Substitutions in an antibody Fv modelled against a LytTR-type domain

The target was an HTH LytTR-type domain-containing protein from Eubacteriales, with the sequence: MNVIVEEQEDLIEDQVVIYCREENQEIRKIKGFIKNINTKLCTSLDFKKVMITPDEIYYIESVDKKTFVYIKDKVLECSLKLYEIEDRFKEFSFFRANKSTIVNVMYIKDINILLNRNLLVTLESKEKITISRRNVKDFRKLIGWE

The starting antibody Fv had the sequences: VH: EVQLVESGGGLVKPGGSLKLSCTASGFTFNIFRMSWVRQTPEKRLEWVAFIYNSGSSTYYPDTVKGRFTISRDNAENTLYLQMSSLKSEDTAIYYCARQFFMVFDYWGLGTTLTVSS VL: DIQMTQSPSSLSASLGGRVTITCKASQDISNDVAWYQHKPGKGPRLLIHYAYRLQPGIPSRFSGSGSGRDYSFSISNLEPEDVATYYCLQDYSGYSFGAGTKLELK

The predicted pose of the binder on its target:
Amino acid sequence: MNVIVEEQEDLIEDQVVIYCREENQEIRKIKGFIKNINTKLCTSLDFKKVMITPDEIYYIESVDKKTFVYIKDKVLECSLKLYEIEDRFKEFSFFRANKSTIVNVMYIKDINILLNRNLLVTLESKEKITISRRNVKDFRKLIGWE
Amino acid sequence: EVQLVESGGGLVKPGGSLKLSCTASGFTFNIFRMSWVRQTPEKRLEWVAFIYNSGSSTYYPDTVKGRFTISRDNAENTLYLQMSSLKSEDTAIYYCARQFFMVFDYWGLGTTLTVSS
Amino acid sequence: DIQMTQSPSSLSASLGGRVTITCKASQDISNDVAWYQHKPGKGPRLLIHYAYRLQPGIPSRFSGSGSGRDYSFSISNLEPEDVATYYCLQDYSGYSFGAGTKLELK
Repeated sequence: MNVIVEEQEDLIEDQVVIYCREENQEIRKIKGFIKNINTKLCTSLDFKKVMITPDEIYYIESVDKKTFVYIKDKVLECSLKLYEIEDRFKEFSFFRANKSTIVNVMYIKDINILLNRNLLVTLESKEKITISRRNVKDFRKLIGWE
Repeated sequence: EVQLVESGGGLVKPGGSLKLSCTASGFTFNIFRMSWVRQTPEKRLEWVAFIYNSGSSTYYPDTVKGRFTISRDNAENTLYLQMSSLKSEDTAIYYCARQFFMVFDYWGLGTTLTVSS
Repeated sequence: DIQMTQSPSSLSASLGGRVTITCKASQDISNDVAWYQHKPGKGPRLLIHYAYRLQPGIPSRFSGSGSGRDYSFSISNLEPEDVATYYCLQDYSGYSFGAGTKLELK
């Protein structure tokens, strides 16, 4: 296996390109390792780039076609749409709670069942997120509450 | 249904090593933080190790830090506890536990480690 | 380190009766308390989290209350299956269990 590193000073971020005859098990292991190193989300605060890991995120909200990422004591903006975030971070503890919100299941502190059969989720941050009833079945399966 | 099944317990001499395993089913394993918790012969419960859902961070109480290593294989739905430099005080039933609501909501049946000369 | 002082260490009570177990934390833990039931040969079972939130599938005869440092757990209308050891847990900072309360029937 040949490895080539080419420095380019004008790059915004580092890139890895794999040229292979077929994606075999060894190539999948290398791809998995690279994904684990580069599992960060590019966000912004006051026009400055902020790189965060998904483990820092309490929830993500879409408001007026803008994506806001909520971490401890800060709100950041992200250029990705909710569905892009879901696809990119399938292996993390994100769950689409409703049309406008992704919740990090890892930070759920409590759940209440509302009269309209929605779930009201309280996060460690004290913030409250609604899981809409159409998503409740998938959520219960995810956590083993059939 | 949620199930956690521990294995790998046994009898070990002081200074020895042993690796415990826990296989998870009935839920999406890779989105949950996981722990090992032990029950001593005196019937006390003690938290032993904690790992993030991705495996990115691990935490230990001082009593086992440097001797125990928690790890996970999310592709195999399996949690591990590698124990080394074992002491008689490590004799206990070891439980695999899932974290939800910031506490341990599901536990296995446990696997017994005995450290004796 | 947050210490949880659980009382009493053992209890004996009659069927249909009511028992109360207490845990006192060494500092304010803001309701970050859980209660567990443990029977020999089984794993612990979570009954209550966040001081008073009953887990799905747990009968309403189990209850929790308290605030600050002082927390209580009660079982009303005692049944034979309630024979177990009960533990409190704080999750405010790290994890600390109480020493346990063994419940027996008269």

Residues are numbered sequentially along each chain. Antibody residues are marked VH or VL, and unmarked residues belong to the target. All structures and binding outcomes were computed, and none was tested by experiment.

The site combined helical residues (Asp55, Val105, Met106, Leu142 and Ile143), a strand carrying Lys109, Asp110 and Ile111, and loop residues including Glu91 to Ser93, Ile108, Gly144 and Trp145. In the starting model, CDR-H1 lay against the Glu91 loop and Leu142, CDR-H2 reached Asp55 and Met106, and CDR-H3 covered the strand and its hydrophobic neighbours. VL met Lys109, Asp110 and Trp145. Each step was made from, and compared with, the best design up to that point, called the template.

Step 1. Changing VH asparagine 30 to tyrosine (CDR-H1) together with VH phenylalanine 101 to leucine (CDR-H3) was predicted to boost binding. VH Asn30 had formed a hydrogen bond with the Glu91 backbone. The longer tyrosine bonded to the Lys90 backbone instead and lay against Glu91 and Phe92, adding aromatic surface to the contact with this loop. VH Leu101 kept the phenylalanine's contacts with Lys109, Asp110 and Ile111 but gave up Ile108 and Trp145. The added packing was a plausible source of the gain, although this step could not separate the two substitutions. Both entered the template.

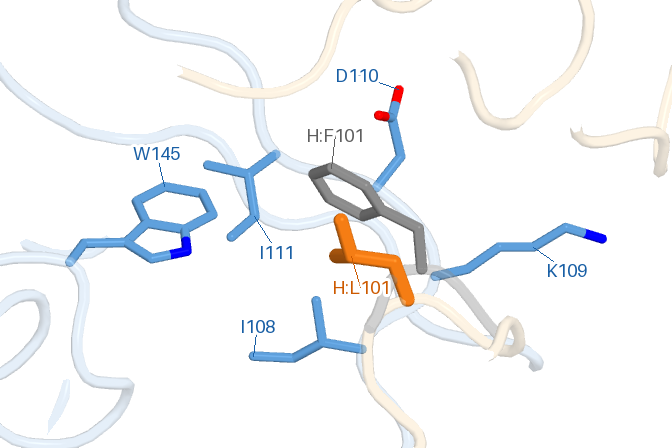
VH phenylalanine 101 to leucine beside Ile108, Lys109, Asp110, Ile111 and Trp145, with the old side chain in gray, the new one in orange and target residues in blue. Each close-up shows one of several predicted models, with close polar atoms joined by dashes; the text follows the consensus of the predictions, so the two can differ.

Step 2. The substitution of VH glycine 26 to alanine, in CDR-H1, was predicted to be neutral. The glycine had only grazed Gly144, and the alanine made no lasting contact, so the added methyl group apparently had nothing to fill. Elsewhere, VH Tyr30 lost its hydrogen bond to Lys90 and VH Asn53 lost contact with Phe92, which suggested that neither interaction was essential. The template was unchanged.

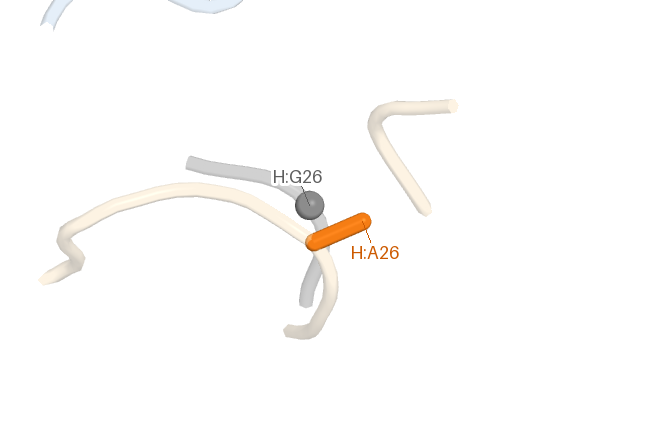
VH glycine 26 to alanine, with no target residue near enough to be drawn.

Step 3. Combining VH asparagine 53 to leucine (CDR-H2) with VH arginine 98 to lysine (CDR-H3) was expected to hurt binding severely. The variant could not be placed reliably on the target. In the template, VH Asn53 touched Phe92 and Met106 and formed a hydrogen bond with Ser93, while VH Arg98 bonded to the Ile143 backbone. Leucine has no polar side-chain group, and lysine keeps the charge of arginine without its reach or its flat array of hydrogen-bond donors. Either change could have been responsible, and neither was kept.

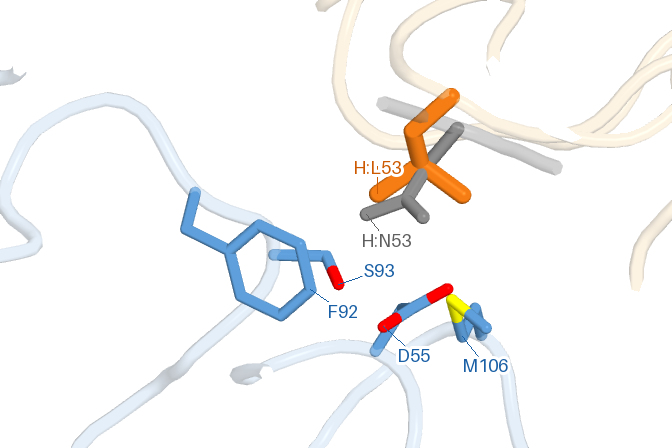
VH asparagine 53 to leucine, shown with Asp55, Phe92, Ser93 and Met106.

Step 4. Changing VH isoleucine 31 to valine, in CDR-H1, was predicted to be beneficial. Both residues packed against Ser93, Val105 and Leu142, so the contacts did not explain the gain. Valine is one carbon smaller but still branched and hydrophobic, and it may have fitted the same space with less crowding. This variant became the template.

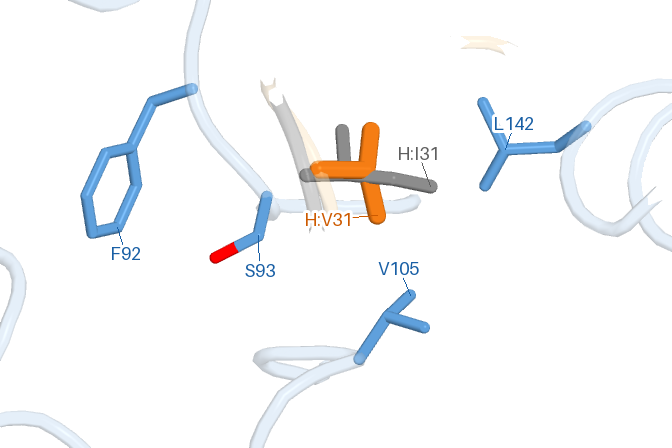
VH isoleucine 31 to valine among Phe92, Ser93, Val105 and Leu142.

Step 5. VH threonine 28 to methionine (CDR-H1), paired with VL histidine 49 to glutamine (framework), was predicted to diminish binding sharply. No dependable model of the complex emerged. VH Thr28 had rested on Leu142 and shared a backbone-to-backbone hydrogen bond with it, and VL His49 had bonded to Asp110. A backbone bond needs no particular side chain, but a long, flexible methionine might have disturbed that close approach. Glutamine, though polar, might not have reproduced the geometry of the histidine ring. The two effects could not be told apart, and the pair was discarded.

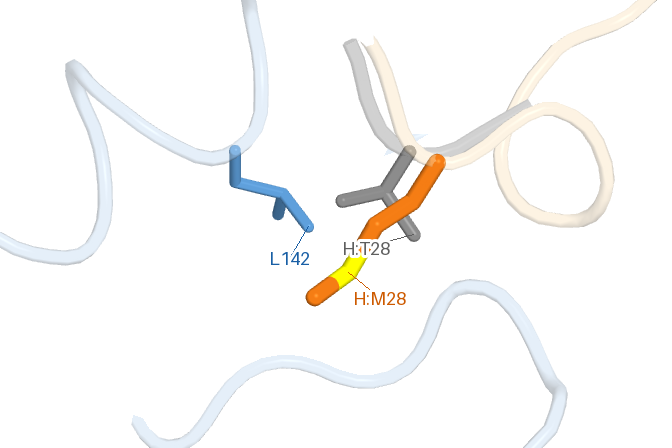
VH threonine 28 to methionine next to Leu142.

Step 6. Reverting VH tyrosine 30 to asparagine, in CDR-H1, was expected to hurt binding. The asparagine recovered its hydrogen bond to the Glu91 backbone, but the packing against Glu91 and Phe92 disappeared, as did the backbone bond between VH Thr28 and Leu142. This single substitution isolated the value of the tyrosine in the current template. Its ring seemed to be worth more than the asparagine's hydrogen bond, perhaps partly because it steadied the rest of CDR-H1. VH Tyr30 was retained.

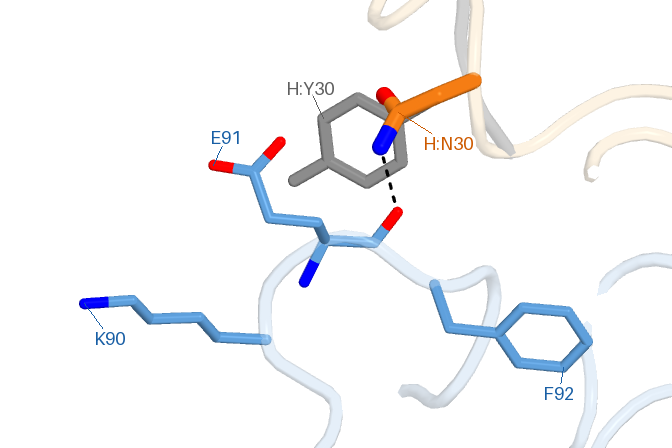
VH tyrosine 30 to asparagine alongside Lys90, Glu91 and Phe92.

Step 7. The substitution of VH asparagine 53 to proline, in CDR-H2, was predicted to boost binding. Proline packed against Ser93 and Met106, without the asparagine's hydrogen bond to Ser93 or its contact with Phe92. Its compact, nonpolar ring restricts the backbone and may have held the loop in a shape suited to this surface. The Ser93 bond thus appeared dispensable, and its loss alone was an unlikely explanation for step 3. VH Pro53 was carried forward.

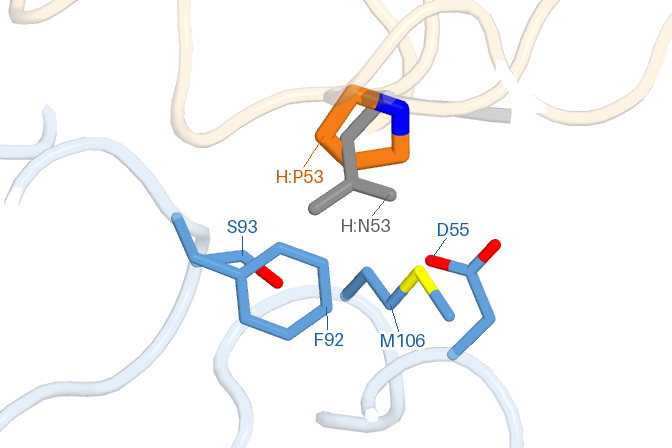
VH asparagine 53 to proline, shown with Asp55, Phe92, Ser93 and Met106.

Step 8. Changing VH phenylalanine 27 to isoleucine (CDR-H1) and VH proline 53 to glutamate (CDR-H2) was predicted to be strongly deleterious. The modelled binding mode became too uncertain to assign contacts. VH Phe27 had only brushed Lys141 to Gly144, although its ring may have supported CDR-H1 itself. Glutamate removed the proline that lay on Ser93 and Met106 and would have put a negative charge near Asp55. Both explanations remained possible, and the template stood.

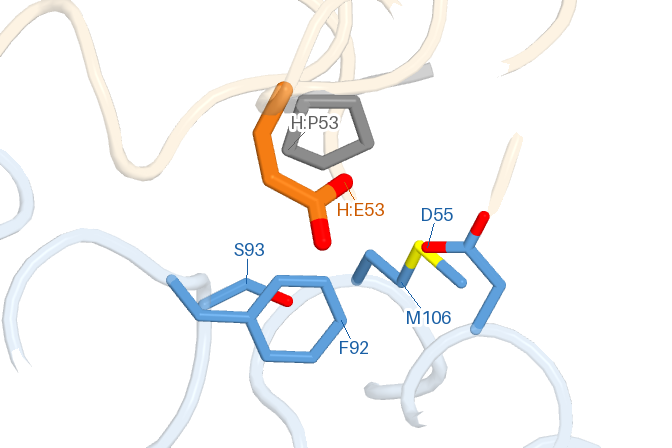
VH proline 53 to glutamate, laid onto the template's pose, with Asp55, Phe92, Ser93 and Met106.

Step 9. VH serine 57 to threonine, in CDR-H2, was expected to leave binding about the same. The serine had made only glancing contact with Asp55, and the threonine had no stable partner on the target. A conservative change at the rim of the interface apparently mattered little, and it was not adopted.

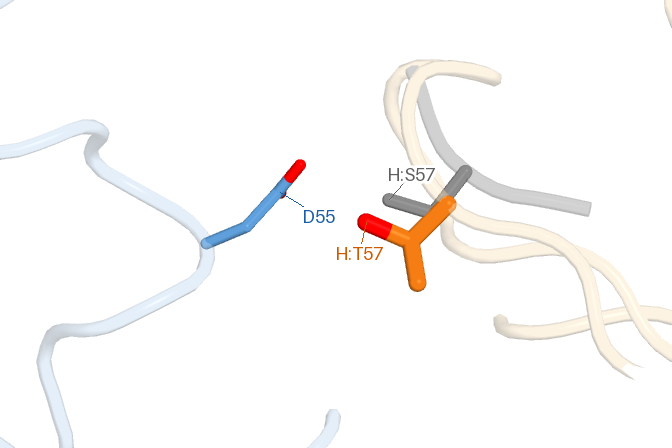
VH serine 57 to threonine near Asp55.

Step 10. Together, VH arginine 98 to threonine (CDR-H3) and VL proline 56 to serine (CDR-L2) were predicted to diminish binding greatly. The Fv no longer had a credible placement on the target. Threonine was probably too short to replace the bond from VH Arg98 to the Ile143 backbone, and serine offered less nonpolar surface than VL Pro56 had laid against Trp145. As in step 3, loss of the arginine coincided with a large decline, but a second substitution again prevented firm attribution. Neither was kept.

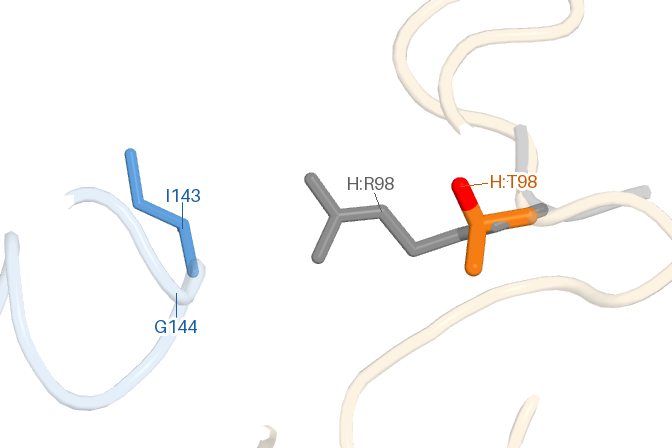
VH arginine 98 to threonine, laid onto the template's pose, beside Ile143 and Gly144.

Step 11. Two CDR-H1 substitutions, VH phenylalanine 27 to tryptophan and VH phenylalanine 32 to isoleucine, were jointly expected to help binding. Where VH Phe27 had skimmed the surface, the larger tryptophan packed against Ile143. VH Ile32 kept the contact with Ile143 but lost that with Leu142. In addition, VH Arg33 gained a hydrogen bond to the Met106 backbone, and VH Val31 lost contact with Val105. Enlarging one hydrophobic side chain while shrinking another may have improved the fit around Ile143, but neither could be credited alone. Both joined the template.

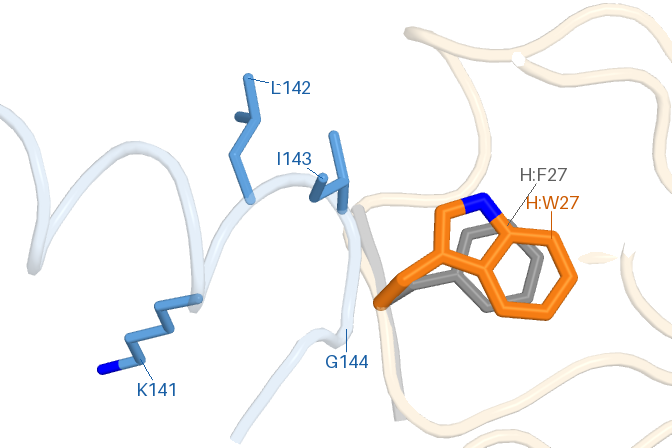
VH phenylalanine 27 to tryptophan beside Lys141, Leu142, Ile143 and Gly144.

Step 12. Changing VH valine 31 to asparagine, in CDR-H1, was predicted to be strongly deleterious. The asparagine touched Ser93 and Leu142 just as the valine had, so the contacts alone did not account for the decline. A likely reason was that a polar amide sat against Leu142, shedding water without gaining a hydrogen bond to the target. With step 4, this pointed to a preference for a small hydrophobic residue. VH Val31 stayed.

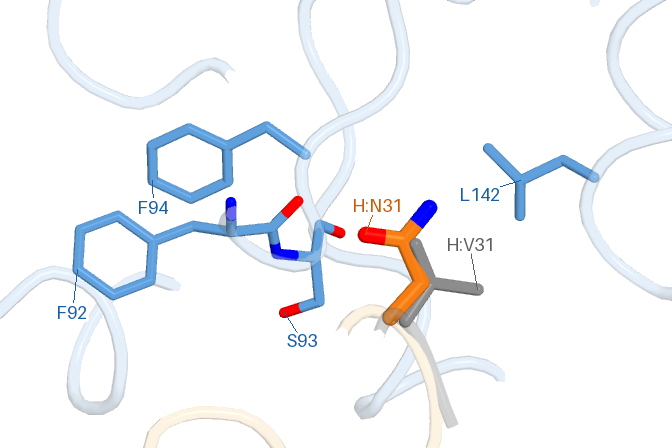
VH valine 31 to asparagine among Phe92, Ser93, Phe94 and Leu142.

Step 13. VH tyrosine 52 to lysine (CDR-H2), combined with VL tyrosine 50 to alanine (CDR-L2), was predicted to diminish binding. VH Tyr52 had covered Asp55 and Met106. The lysine kept only Met106 and, despite its charge, formed no salt bridge with Asp55. VL Ala50 lost the tyrosine's packing against Lys109, while VL Arg53 gained packing against Asp110. Removing aromatic surface probably outweighed that gain, although the share of each tyrosine was unknown. The template was unchanged.

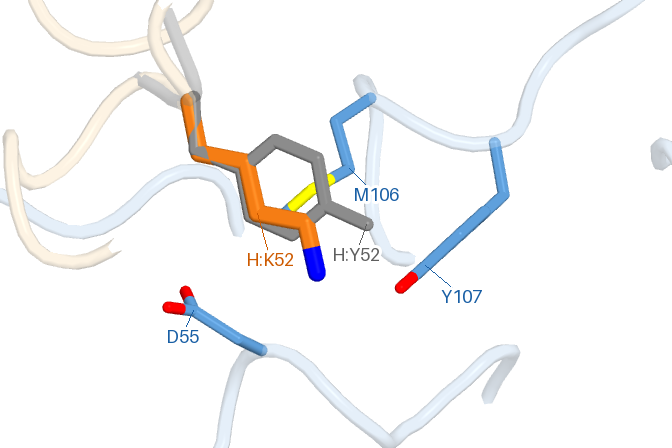
VH tyrosine 52 to lysine, shown with Asp55, Met106 and Tyr107.

Step 14. Changing VH proline 53 to leucine (CDR-H2) along with VH phenylalanine 100 to valine (CDR-H3) was expected to hurt binding badly. The complex could not be modelled with confidence. VH Phe100 had occupied a hydrophobic patch formed by Val105, Ile108, Ile111, Ile143 and Trp145, which valine was probably too small to fill. Leucine, also present in step 3, replaced the rigid proline against Ser93 and Met106 and may have contributed. Both were rejected.

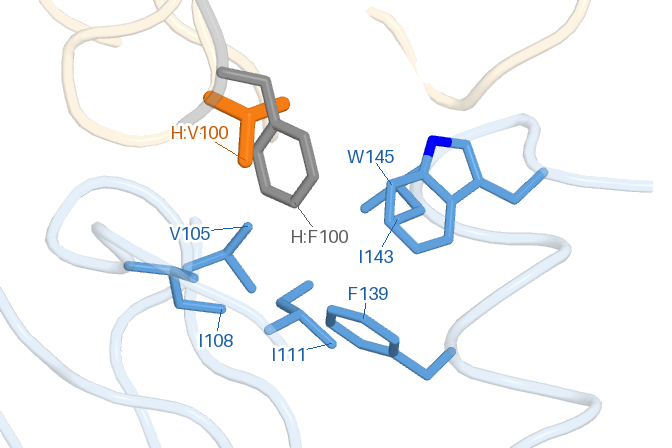
VH phenylalanine 100 to valine, laid onto the template's pose, among Val105, Ile108, Ile111, Phe139, Ile143 and Trp145.

The best design overall was the template from step 11, which had a confidently modelled interface and was predicted to bind far better than the starting Fv. It differed from the start by VH Trp27, Tyr30, Val31, Ile32, Pro53 and Leu101.

Its sequences were: VH: EVQLVESGGGLVKPGGSLKLSCTASGWTFYVIRMSWVRQTPEKRLEWVAFIYPSGSSTYYPDTVKGRFTISRDNAENTLYLQMSSLKSEDTAIYYCARQFLMVFDYWGLGTTLTVSS VL: DIQMTQSPSSLSASLGGRVTITCKASQDISNDVAWYQHKPGKGPRLLIHYAYRLQPGIPSRFSGSGSGRDYSFSISNLEPEDVATYYCLQDYSGYSFGAGTKLELK

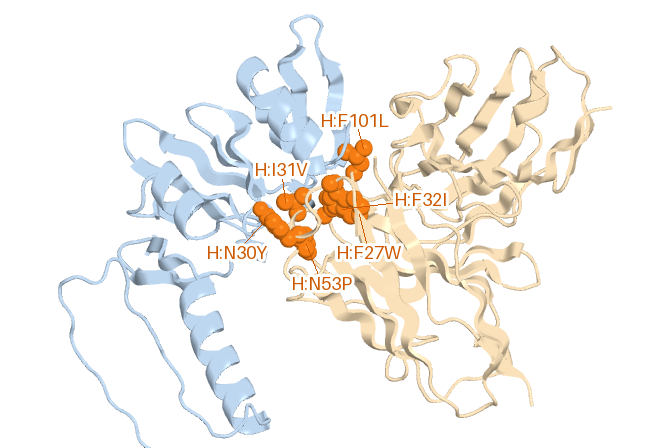
The whole final complex, with the target in pale blue, the Fv in pale orange and the side chains that differ from the start as orange spheres.

The predictions favored close nonpolar packing on this target. Single substitutions gave the clearest evidence, supporting tyrosine at VH 30 against Glu91 and Phe92, a small hydrophobic valine at VH 31 against Ser93 and Leu142, and proline at VH 53 against Ser93 and Met106. Tryptophan at VH 27 and isoleucine at VH 32 were favored as a pair around Ile143, and leucine at VH 101 was compatible with the Lys109 to Ile111 strand.

Paired substitutions argued, less directly, for keeping the large ring of VH Phe100 in the hydrophobic patch, the tyrosines at VH 52 and VL 50, and VL Pro56 on Trp145. The same held for the hydrogen bonds from VH Thr28 to Leu142, VH Arg98 to Ile143 and VL His49 to Asp110. Salt bridges from VL Asp32 to Lys109 and VL Arg53 to Asp110 were present in the starting and final models but were never tested. The predictions weighed most clearly against asparagine at VH 31 and, less heavily, at VH 30. More tentatively, they disfavored leucine or glutamate at VH 53 and smaller residues at VH 98 or VH 100, while small additions at the rim positions VH 26 and VH 57 offered no advantage.